The nanobody studied here covered a largely nonpolar surface of a thioredoxin family protein from Actinomycetes, made up of a helix near the C-terminus, the loop leading into it, and the edge of an earlier helix. All structures were modeled, and every statement about binding is a prediction drawn from those models rather than a measurement.

Target sequence: MQQQTLRDLGVDPGSRVTLLQFSSAFCAPCRATRRVLAGVAAMVDGVEHLEVDAESHLDAVRALDVTGTPTTLIVAGGEVVQRAGGVPTRAQVLAAVAKTLESA

Starting nanobody sequence: EVQLVESGGGLVQAGGSLRLSCAASGFIFSNLVVTWYRQAPGKEREWVAAILPDGITIYADSVKGRFTISRDNSKNTVYLQMNSLKPEDTAVYYCNVFDEDAYDPESDYWGQGTQVTVSS

A model of the two together, with the target as the first chain:
């Protein structure tokens, strides 16, 4: 179920880690999150950032239990391995990526 | 005033080793994420390695197994031990620091860089 939802959202199966962001319109915290996640994806090879509009993807929001925006899901191997609400720091994202890459 | 000073660069034959140092003044080093970047002529700056305050390390695939990043809190210094150097490692190496609470890369501090040249 979650694997198909992730593929339908455009999660690249070739990426080692996907930083999947759910956002809404006119959301300053979502813009801040975008900058943080895009920055980490640009740093670390094999990491992609994918941003999804929550209001136009309510089926995915429901299937993945997204309860607010911004929400960040760390995806590896077709599975959600970690999630966080709110605006993460760059260090928090890097730590999560490092842990995910070690488990892969 | 906040400053980062890199040192330890130089000319080395392929297969050799160098140890780069990054020392900071004006920071509490234990709260910092310290990263190394490098930039070869005509190329974009690329990330090499990072060490987080809790000691977690991450490496670019191109250097994993050959480079080791470490921190010595007693000397307020971060090191990049570079072994099995290849001509492809030739670049200016930059130290970059940001606070673990930082969100914006524009708040980062950068050193002036140290040249590493690996001859074939």
């Amino acid at each position: 179920m979650q694997q198909q939802t992730l593929r339908d959202l455009g999660v690249d199966p070739g990426s080692r880690v996907t930083l999947l962001q759910f956002s809404s319109a006119f959301c300053a915290p979502c813009r801040a999150t975008r900058r943080v996640l895009a920055g980490v994806a640009a740093m670390v090879d094999g990491v992609e950032h994918l941003e999804v509009d929550a209001e136009s993807h309510l089926d995915a929001v429901r299937a993945l239990d997204v309860t607010g925006t911004p929400t960040t899901l760390i995806v590896a191997g077709g599975e959600v391995v970690q999630r966080a609400g709110g605006v993460p720091t760059r260090a928090q994202v890097l730590a999560a990526v490092a842990k995910t890459l070690e488990s892969a | 005033e906040v400053q980062l000073v890199e040192s330890g660069g130089g000319l080395v034959q392929a297969g050799g080793s160098l140890r780069l140092s990054c020392a900071a003044s004006g920071f509490i080093f234990s709260n910092l994420v310290v990263t190394w970047y490098r930039q070869a002529p005509g190329k974009e700056r690329e990330w090499v390695a990072a060490i987080l305050p809790d000691g977690i390390t991450i490496y670019a695939d191109s250097v994993k197994g050959r480079f080791t990043i470490s921190r010595d809190n007693s000397k307020n210094t971060v090191y990049l031990q570079m072994n099995s150097l290849k001509p492809e490692d030739t670049a200016v190496y930059y130290c970059n620091v940001f606070d673990e609470d930082a969100y914006d890369p524009e708040s980062d501090y950068w050193g002036q860089g140290t040249q590493v040249t690996v001859s074939s």

Residues are numbered sequentially along each chain, not by an antibody convention. In the starting model, binder Val33 (CDR1), Leu52 and Ile58 (CDR2) and Phe98 (CDR3) lay along the target helix bearing Arg90, Ala91, Leu94, Ala95 and Ala98. Framework Trp47 rested on target Met43 and Val44, and framework Asp61 paired with target Arg16. In CDR3, Tyr103 lay against target Val36, Val87, Pro88 and Thr89, Glu100 formed a backbone hydrogen bond with Thr89, and Ala102, Pro105 and Asp108 gathered around Arg90. Each variant was built on the baseline, the best design up to that point, and compared with it.

The effect of I58L+P105E on predicted binding was detrimental. Leu58 covered target Leu94 and Ala98 as isoleucine had, whereas Glu105 lost the proline's contact with Arg90 and found no lasting partner. Binder Glu100 gained packing on Thr89. Removing the rigid proline may have loosened CDR3, although the substitutions were not separated. The starting design remained the baseline.

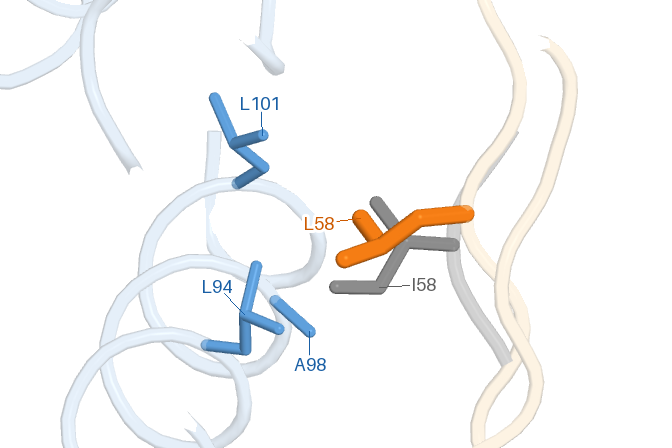
I58L near target Leu94, Ala98 and Leu101, with the old side chain in gray, the new one in orange and target residues in blue. Each close-up shows one of several predicted models, with close polar atoms joined by dashes; the text follows the consensus of the predictions, so the two can differ.

Next came I56Y+D101Q, which severely hurt predicted binding. Binder Ile56 had only grazed target Ala98, and Asp101 had only grazed Thr89, yet the variant could not be placed reliably on the target. Such marginal contacts did not explain so large a loss.

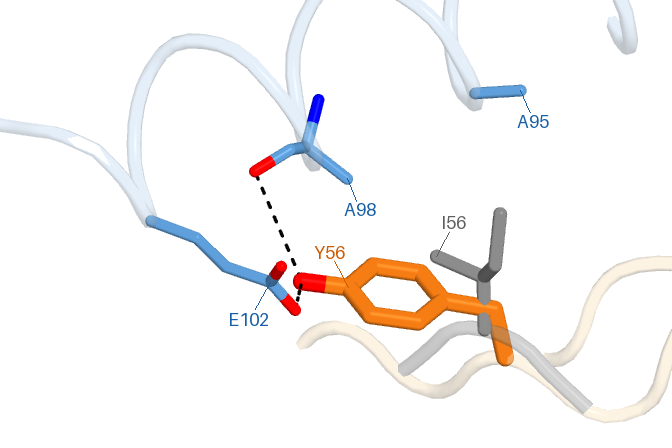
I56Y near target Ala95, Ala98 and Glu102.

The expected effect of S107D on affinity was beneficial. Neither serine nor aspartate at this CDR3 position held a persistent contact with the target, so any benefit was presumably indirect. Added negative charge may have suited a surface bearing arginines, or altered the loop's preferred shape. S107D entered the baseline.

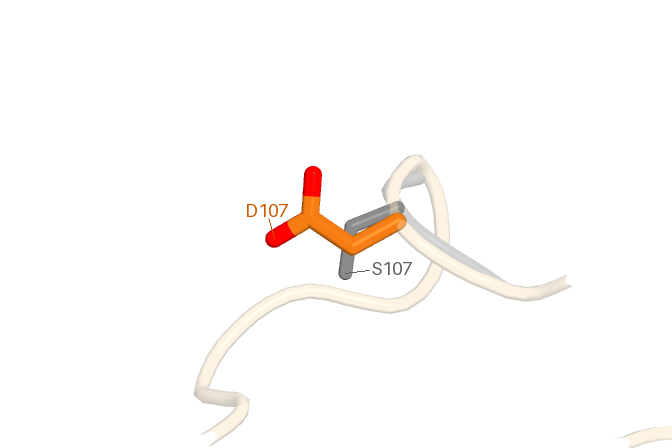
S107D, with no target residue close enough to be drawn.

The A102F+D108Y variant appeared, in the model, to bind far less strongly than the baseline. Ala102 had shared a main-chain hydrogen bond with target Arg90, and Asp108 had formed a salt bridge with the same residue. With aromatic rings at both positions, no dependable complex emerged. Crowding around the arginine and loss of its charge partner were both plausible causes.

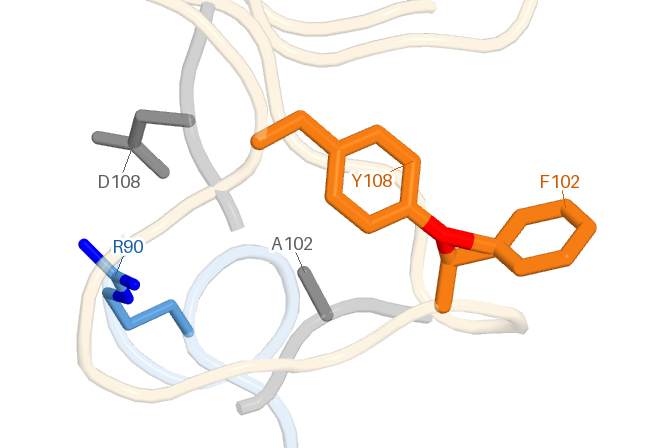
D108Y and A102F beside target Arg90.

The V33I+A102L+Y103Q variant was dropped, with weaker predicted binding. Ile33 extended the valine's contact with target Ala91 to Arg90 and Leu94. However, Leu102 lost the main-chain bond to Arg90, and Gln103 gave up the tyrosine's packing on Val36, Val87, Pro88 and Thr89. Binder Glu100 traded its hydrogen bond to Thr89 for one to the Arg90 backbone. Disengagement of the CDR3 tip probably outweighed the added contacts.

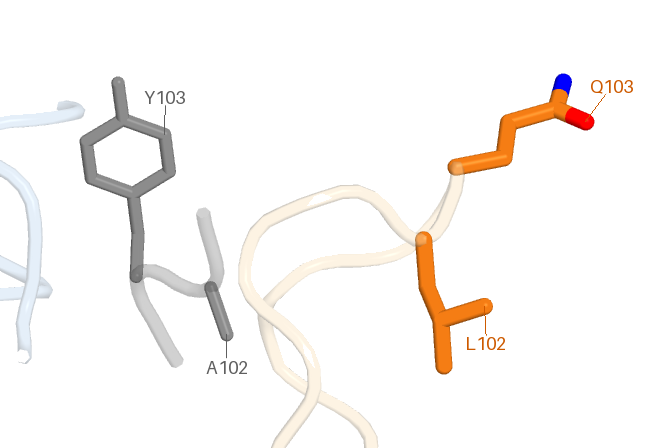
Y103Q and A102L, with the old binder laid onto the new pose and no target residue close enough to be drawn.

The effect of D104L+P105Y+D108W on predicted binding was strongly detrimental. In the baseline, Asp104 paired with target Arg35, Asp108 paired with Arg90, and Pro105 brushed Arg90. The variant put bulky, uncharged side chains in this polar region and yielded no trustworthy binding mode, so the damage could not be traced to any one position.

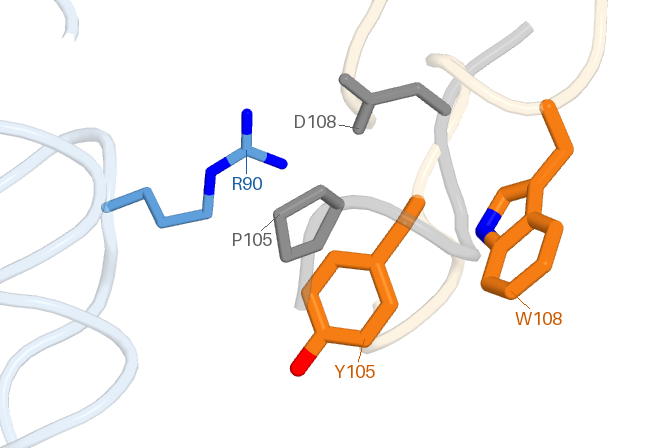
P105Y and D108W near target Arg90, with the variant laid onto the earlier design's pose.

D108Q, tested alone, hurt predicted binding. The salt bridge to target Arg90 gave way to a glancing contact, and new packing of binder Pro105 on target Arg35 did not compensate. Glutamine can form hydrogen bonds but is longer and uncharged, which suggested that a short, negatively charged side chain mattered here.

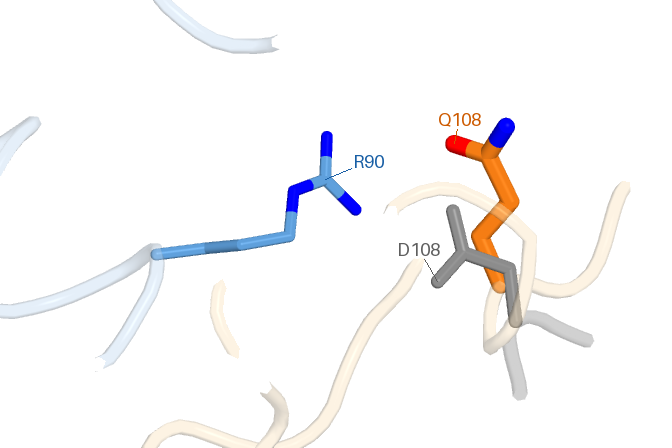
D108Q beside target Arg90.

For V33E+I56V+I58Y, the expected effect on affinity was highly detrimental. Val33 had rested on target Ala91 and Ile58 on Val44 and Ala98, while Ile56 skimmed Ala95, Ala98 and Lys99. The variant's position on the target was uncertain. A carboxylate facing a nonpolar helix is costly to desolvate, and tyrosine may have been too large for position 58.

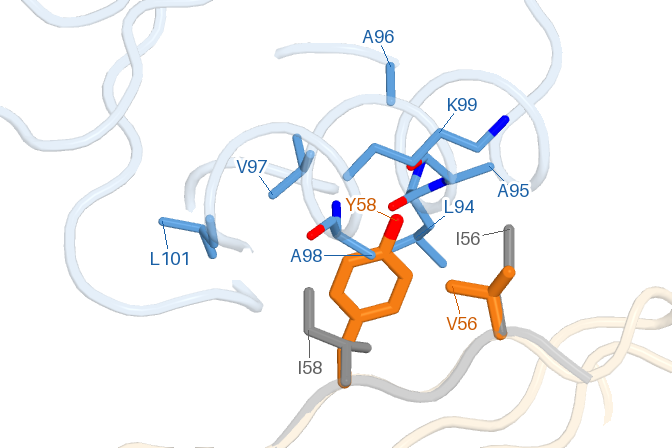
I58Y and I56V along target Leu94 to Lys99 and Leu101, with the variant laid onto the earlier design's pose.

It seemed from the prediction that L52Y+Y103G+D108E bound much less strongly than the baseline, and no convincing arrangement was found. Three contact sites changed together: Leu52 on target Leu94 and Ala95, Tyr103 on the patch around Val87 and Pro88, and Asp108 on Arg90. Glycine removed the aromatic packing outright, while glutamate kept the charge but extended its reach. Their separate costs were unknown.

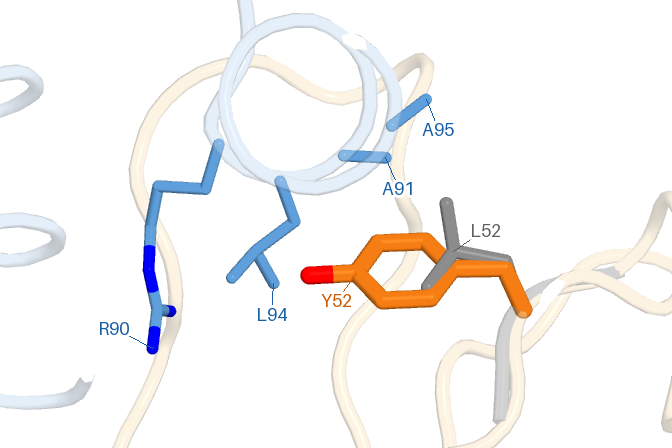
L52Y near target Arg90, Ala91, Leu94 and Ala95, with the variant laid onto the earlier design's pose.

The F98Y+A102Q variant was discarded, being predicted to bind far worse. Phe98 had packed against target Arg90, which also hydrogen-bonded to the Ala102 main chain. The model could not settle on a complex, perhaps because the added hydroxyl or the longer glutamine found no room around the arginine.

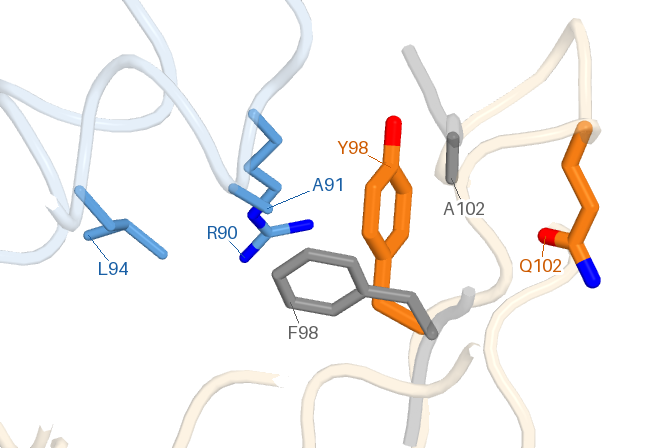
F98Y and A102Q near target Arg90, Ala91 and Leu94.

The effect of V33L+F98T+E106S on predicted binding was markedly detrimental, and no reliable docking resulted. Glu106 had had no regular target partner, but Val33 and Phe98 had covered neighboring target residues, Ala91 and Arg90. Threonine would fill much less space than the phenyl ring, and leucine differs from valine in both length and branching, so either could have spoiled the fit.

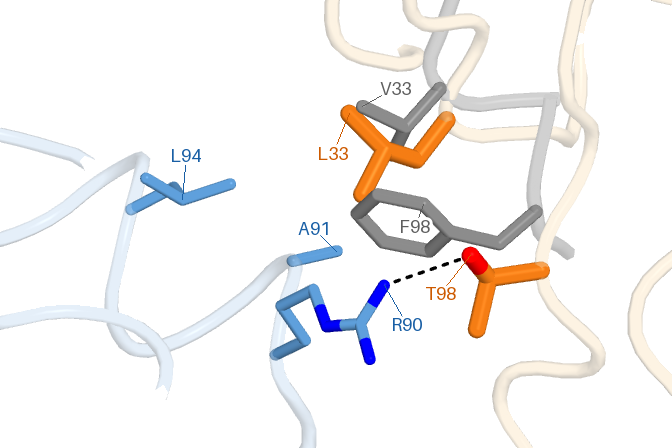
V33L and F98T near target Arg90, Ala91 and Leu94.

A102S+D104S followed, and it helped predicted binding. Ser102 kept the main-chain bond to target Arg90 and added a further hydrogen bond to it. Ser104 gave up the aspartate's salt bridge with Arg35 and formed a backbone hydrogen bond with Arg90. Small polar residues apparently let the loop engage this arginine more closely, although neither substitution was tested alone. Both were carried forward.

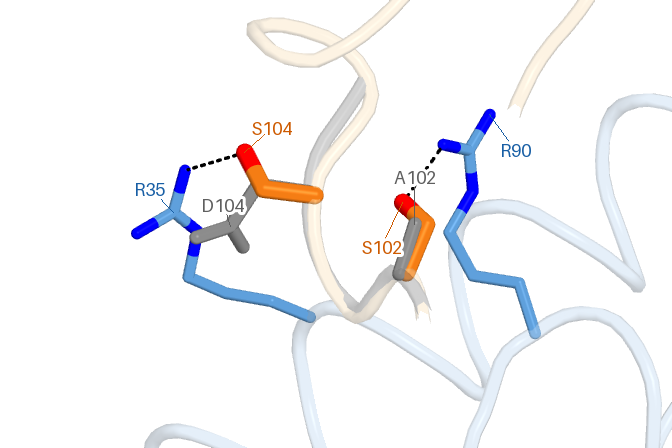
A102S and D104S near target Arg35 and Arg90.

The expected effect of L52K+F98Q+D108E on affinity was severely detrimental. Leu52 had covered target Leu94 and Ala95, and Phe98 and Asp108 had both engaged Arg90. The variant lacked a credible placement, consistent with lysine and glutamine being poor replacements for nonpolar packing. The contribution of Glu108 again went unresolved.

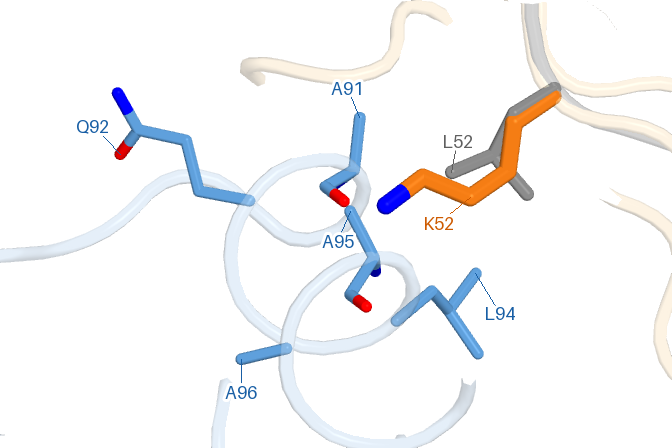
L52K near target Ala91, Gln92, Leu94, Ala95 and Ala96, with the variant laid onto the earlier design's pose.

The F98Q+S102Y+Y103R variant appeared to bind far more weakly than the baseline in the prediction, which gave no well-defined complex. It replaced the rings that had packed on target Arg90 and on the patch around Val87, and put a large residue where serine had hydrogen-bonded to Arg90. An arginine at binder position 103 might also have been repelled by target Arg35 and Arg90.

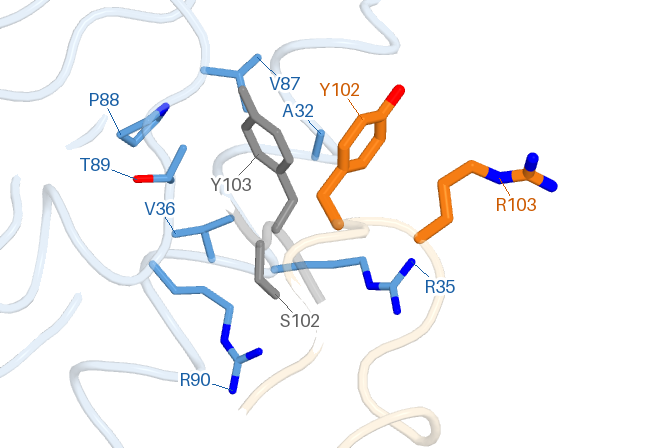
S102Y and Y103R near target Ala32, Arg35, Val36 and Val87 to Arg90, with the variant laid onto the earlier design's pose.

The N31R+D54G variant brought neither gain nor loss in predicted binding and was not adopted. These CDR1 and CDR2 positions made no sustained target contact before or after, which probably explained their tolerance of changes in size and charge.

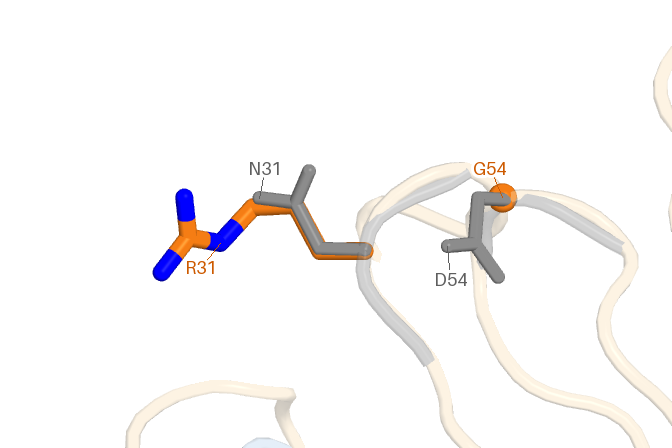
N31R and D54G, with no target residue close enough to be drawn.

The effect of I56K+S102D+S104Q on predicted binding was strongly detrimental. Lys56 packed on target Ala98, which isoleucine had only skimmed. Asp102 kept the main-chain bond to Arg90 and formed a salt bridge with it, and Gln104 kept its backbone bond while adding packing on Arg35. These seemingly favorable contacts did not account for the result. The cost of burying new charges, or repulsion between Lys56 and target Lys99, may have contributed.

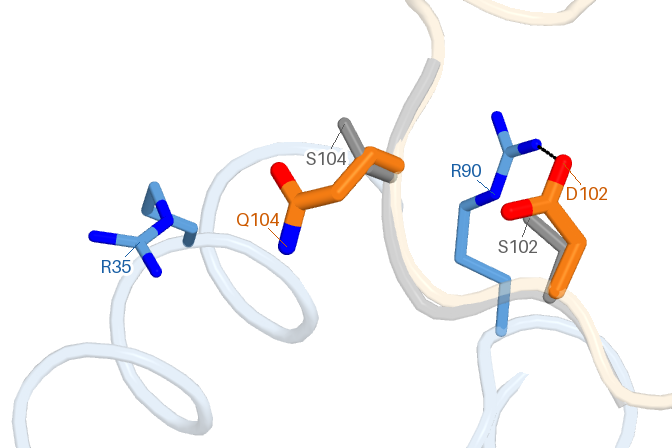
S104Q and S102D near target Arg35 and Arg90.

Y103F+S104A, in turn, left predicted binding essentially unchanged and was not retained. Phe103 covered target Val36, Val87, Pro88 and Thr89 as tyrosine had, and Ala104 preserved the backbone bond to Arg90, although binder Pro105 no longer packed on that arginine. The hydroxyls thus seemed dispensable, with the ring at 103 and the main chain at 104 supplying the contacts.

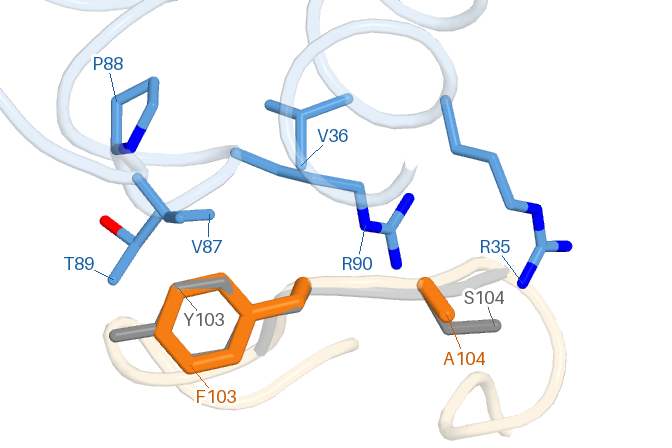
Y103F and S104A near target Arg35, Val36 and Val87 to Arg90.

For N31R+V34L+I58L, the expected effect on affinity was beneficial. Positions 31 and 34 had no stable target contact in either form, while Leu58 packed on target Val44 and Ala98, where Ile58 had lain on Leu94 and Ala98. N31R had earlier appeared in a neutral variant and I58L in a weaker one, so the source of the gain was unclear. An indirect effect of Leu34 on the binder's own packing was possible. All three joined the baseline.

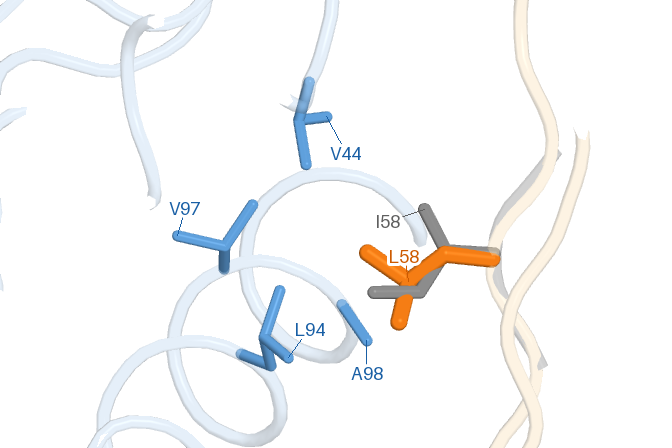
I58L near target Val44, Leu94, Val97 and Ala98.

It seemed from the model that the S104W variant bound about as strongly as the baseline. Tryptophan kept the backbone bond to target Arg90 and packed on Ala32 and Arg35. Binder Tyr103 gained a backbone bond to Arg90 and Glu106 a salt bridge with Arg35, while Pro105 lost its packing on Arg90. Position 104 evidently had room for a large ring, but the extra contacts gave no net predicted benefit, and serine was kept.

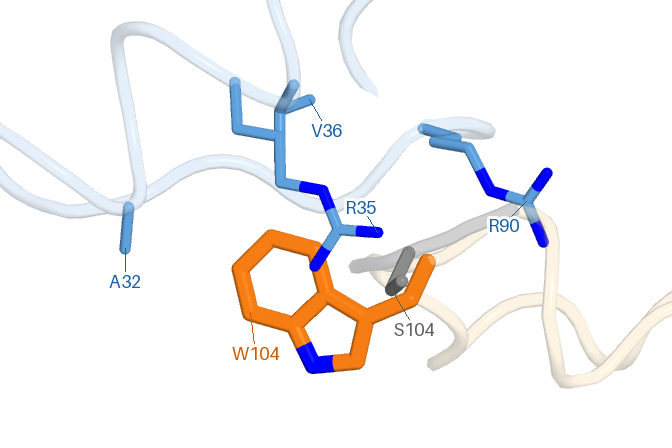
S104W near target Ala32, Arg35, Val36 and Arg90.

The best design overall carried N31R+V34L+I58L+A102S+D104S+S107D. Its interface was modeled with confidence, and it was predicted to bind far better than the starting nanobody.

Final nanobody sequence: EVQLVESGGGLVQAGGSLRLSCAASGFIFSRLVLTWYRQAPGKEREWVAAILPDGITLYADSVKGRFTISRDNSKNTVYLQMNSLKPEDTAVYYCNVFDEDSYSPEDDYWGQGTQVTVSS

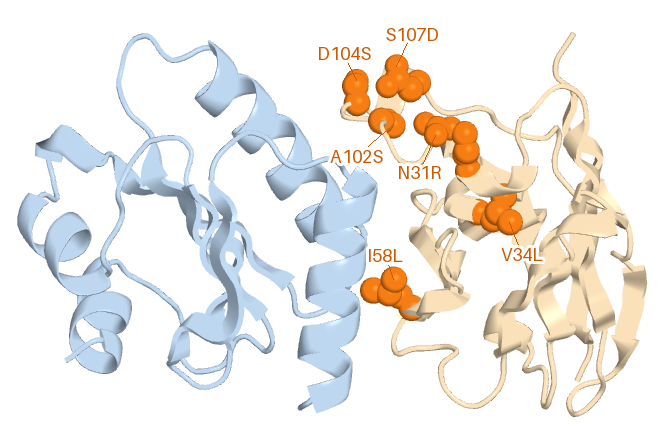
The final complex, with the target in pale blue, the binder in pale orange and side chains that differ from the start as orange spheres.

Taken together, the predictions favored a binder organized around target Arg90, with Asp108 as its charge partner, Phe98 and Pro105 packed against it, and hydrogen bonds from positions 102 and 104. Position 102 was best served by a small residue, serine or alanine. Position 104 bonded through its backbone and accepted serine, alanine or tryptophan. The patch formed by target Val36, Val87, Pro88 and Thr89 favored an aromatic ring at 103, either tyrosine or phenylalanine. Along the target helix, the models favored moderately sized aliphatic residues: Val33 on Ala91, Leu52 on Leu94 and Ala95, and leucine or isoleucine at 58 on Ala98. Trp47, Asp61 and Glu100 also contacted the target but were never varied.

The predictions disfavored replacing Asp108, enlarging position 102, removing the ring at 98 or 103, and placing charged or bulky side chains against the nonpolar helix. Of these, only the loss at 108 was shown with a single substitution, and the rest were inferred from combinations. Additional contacts did not reliably improve predicted affinity, whereas a change with no steady target contact, S107D, did.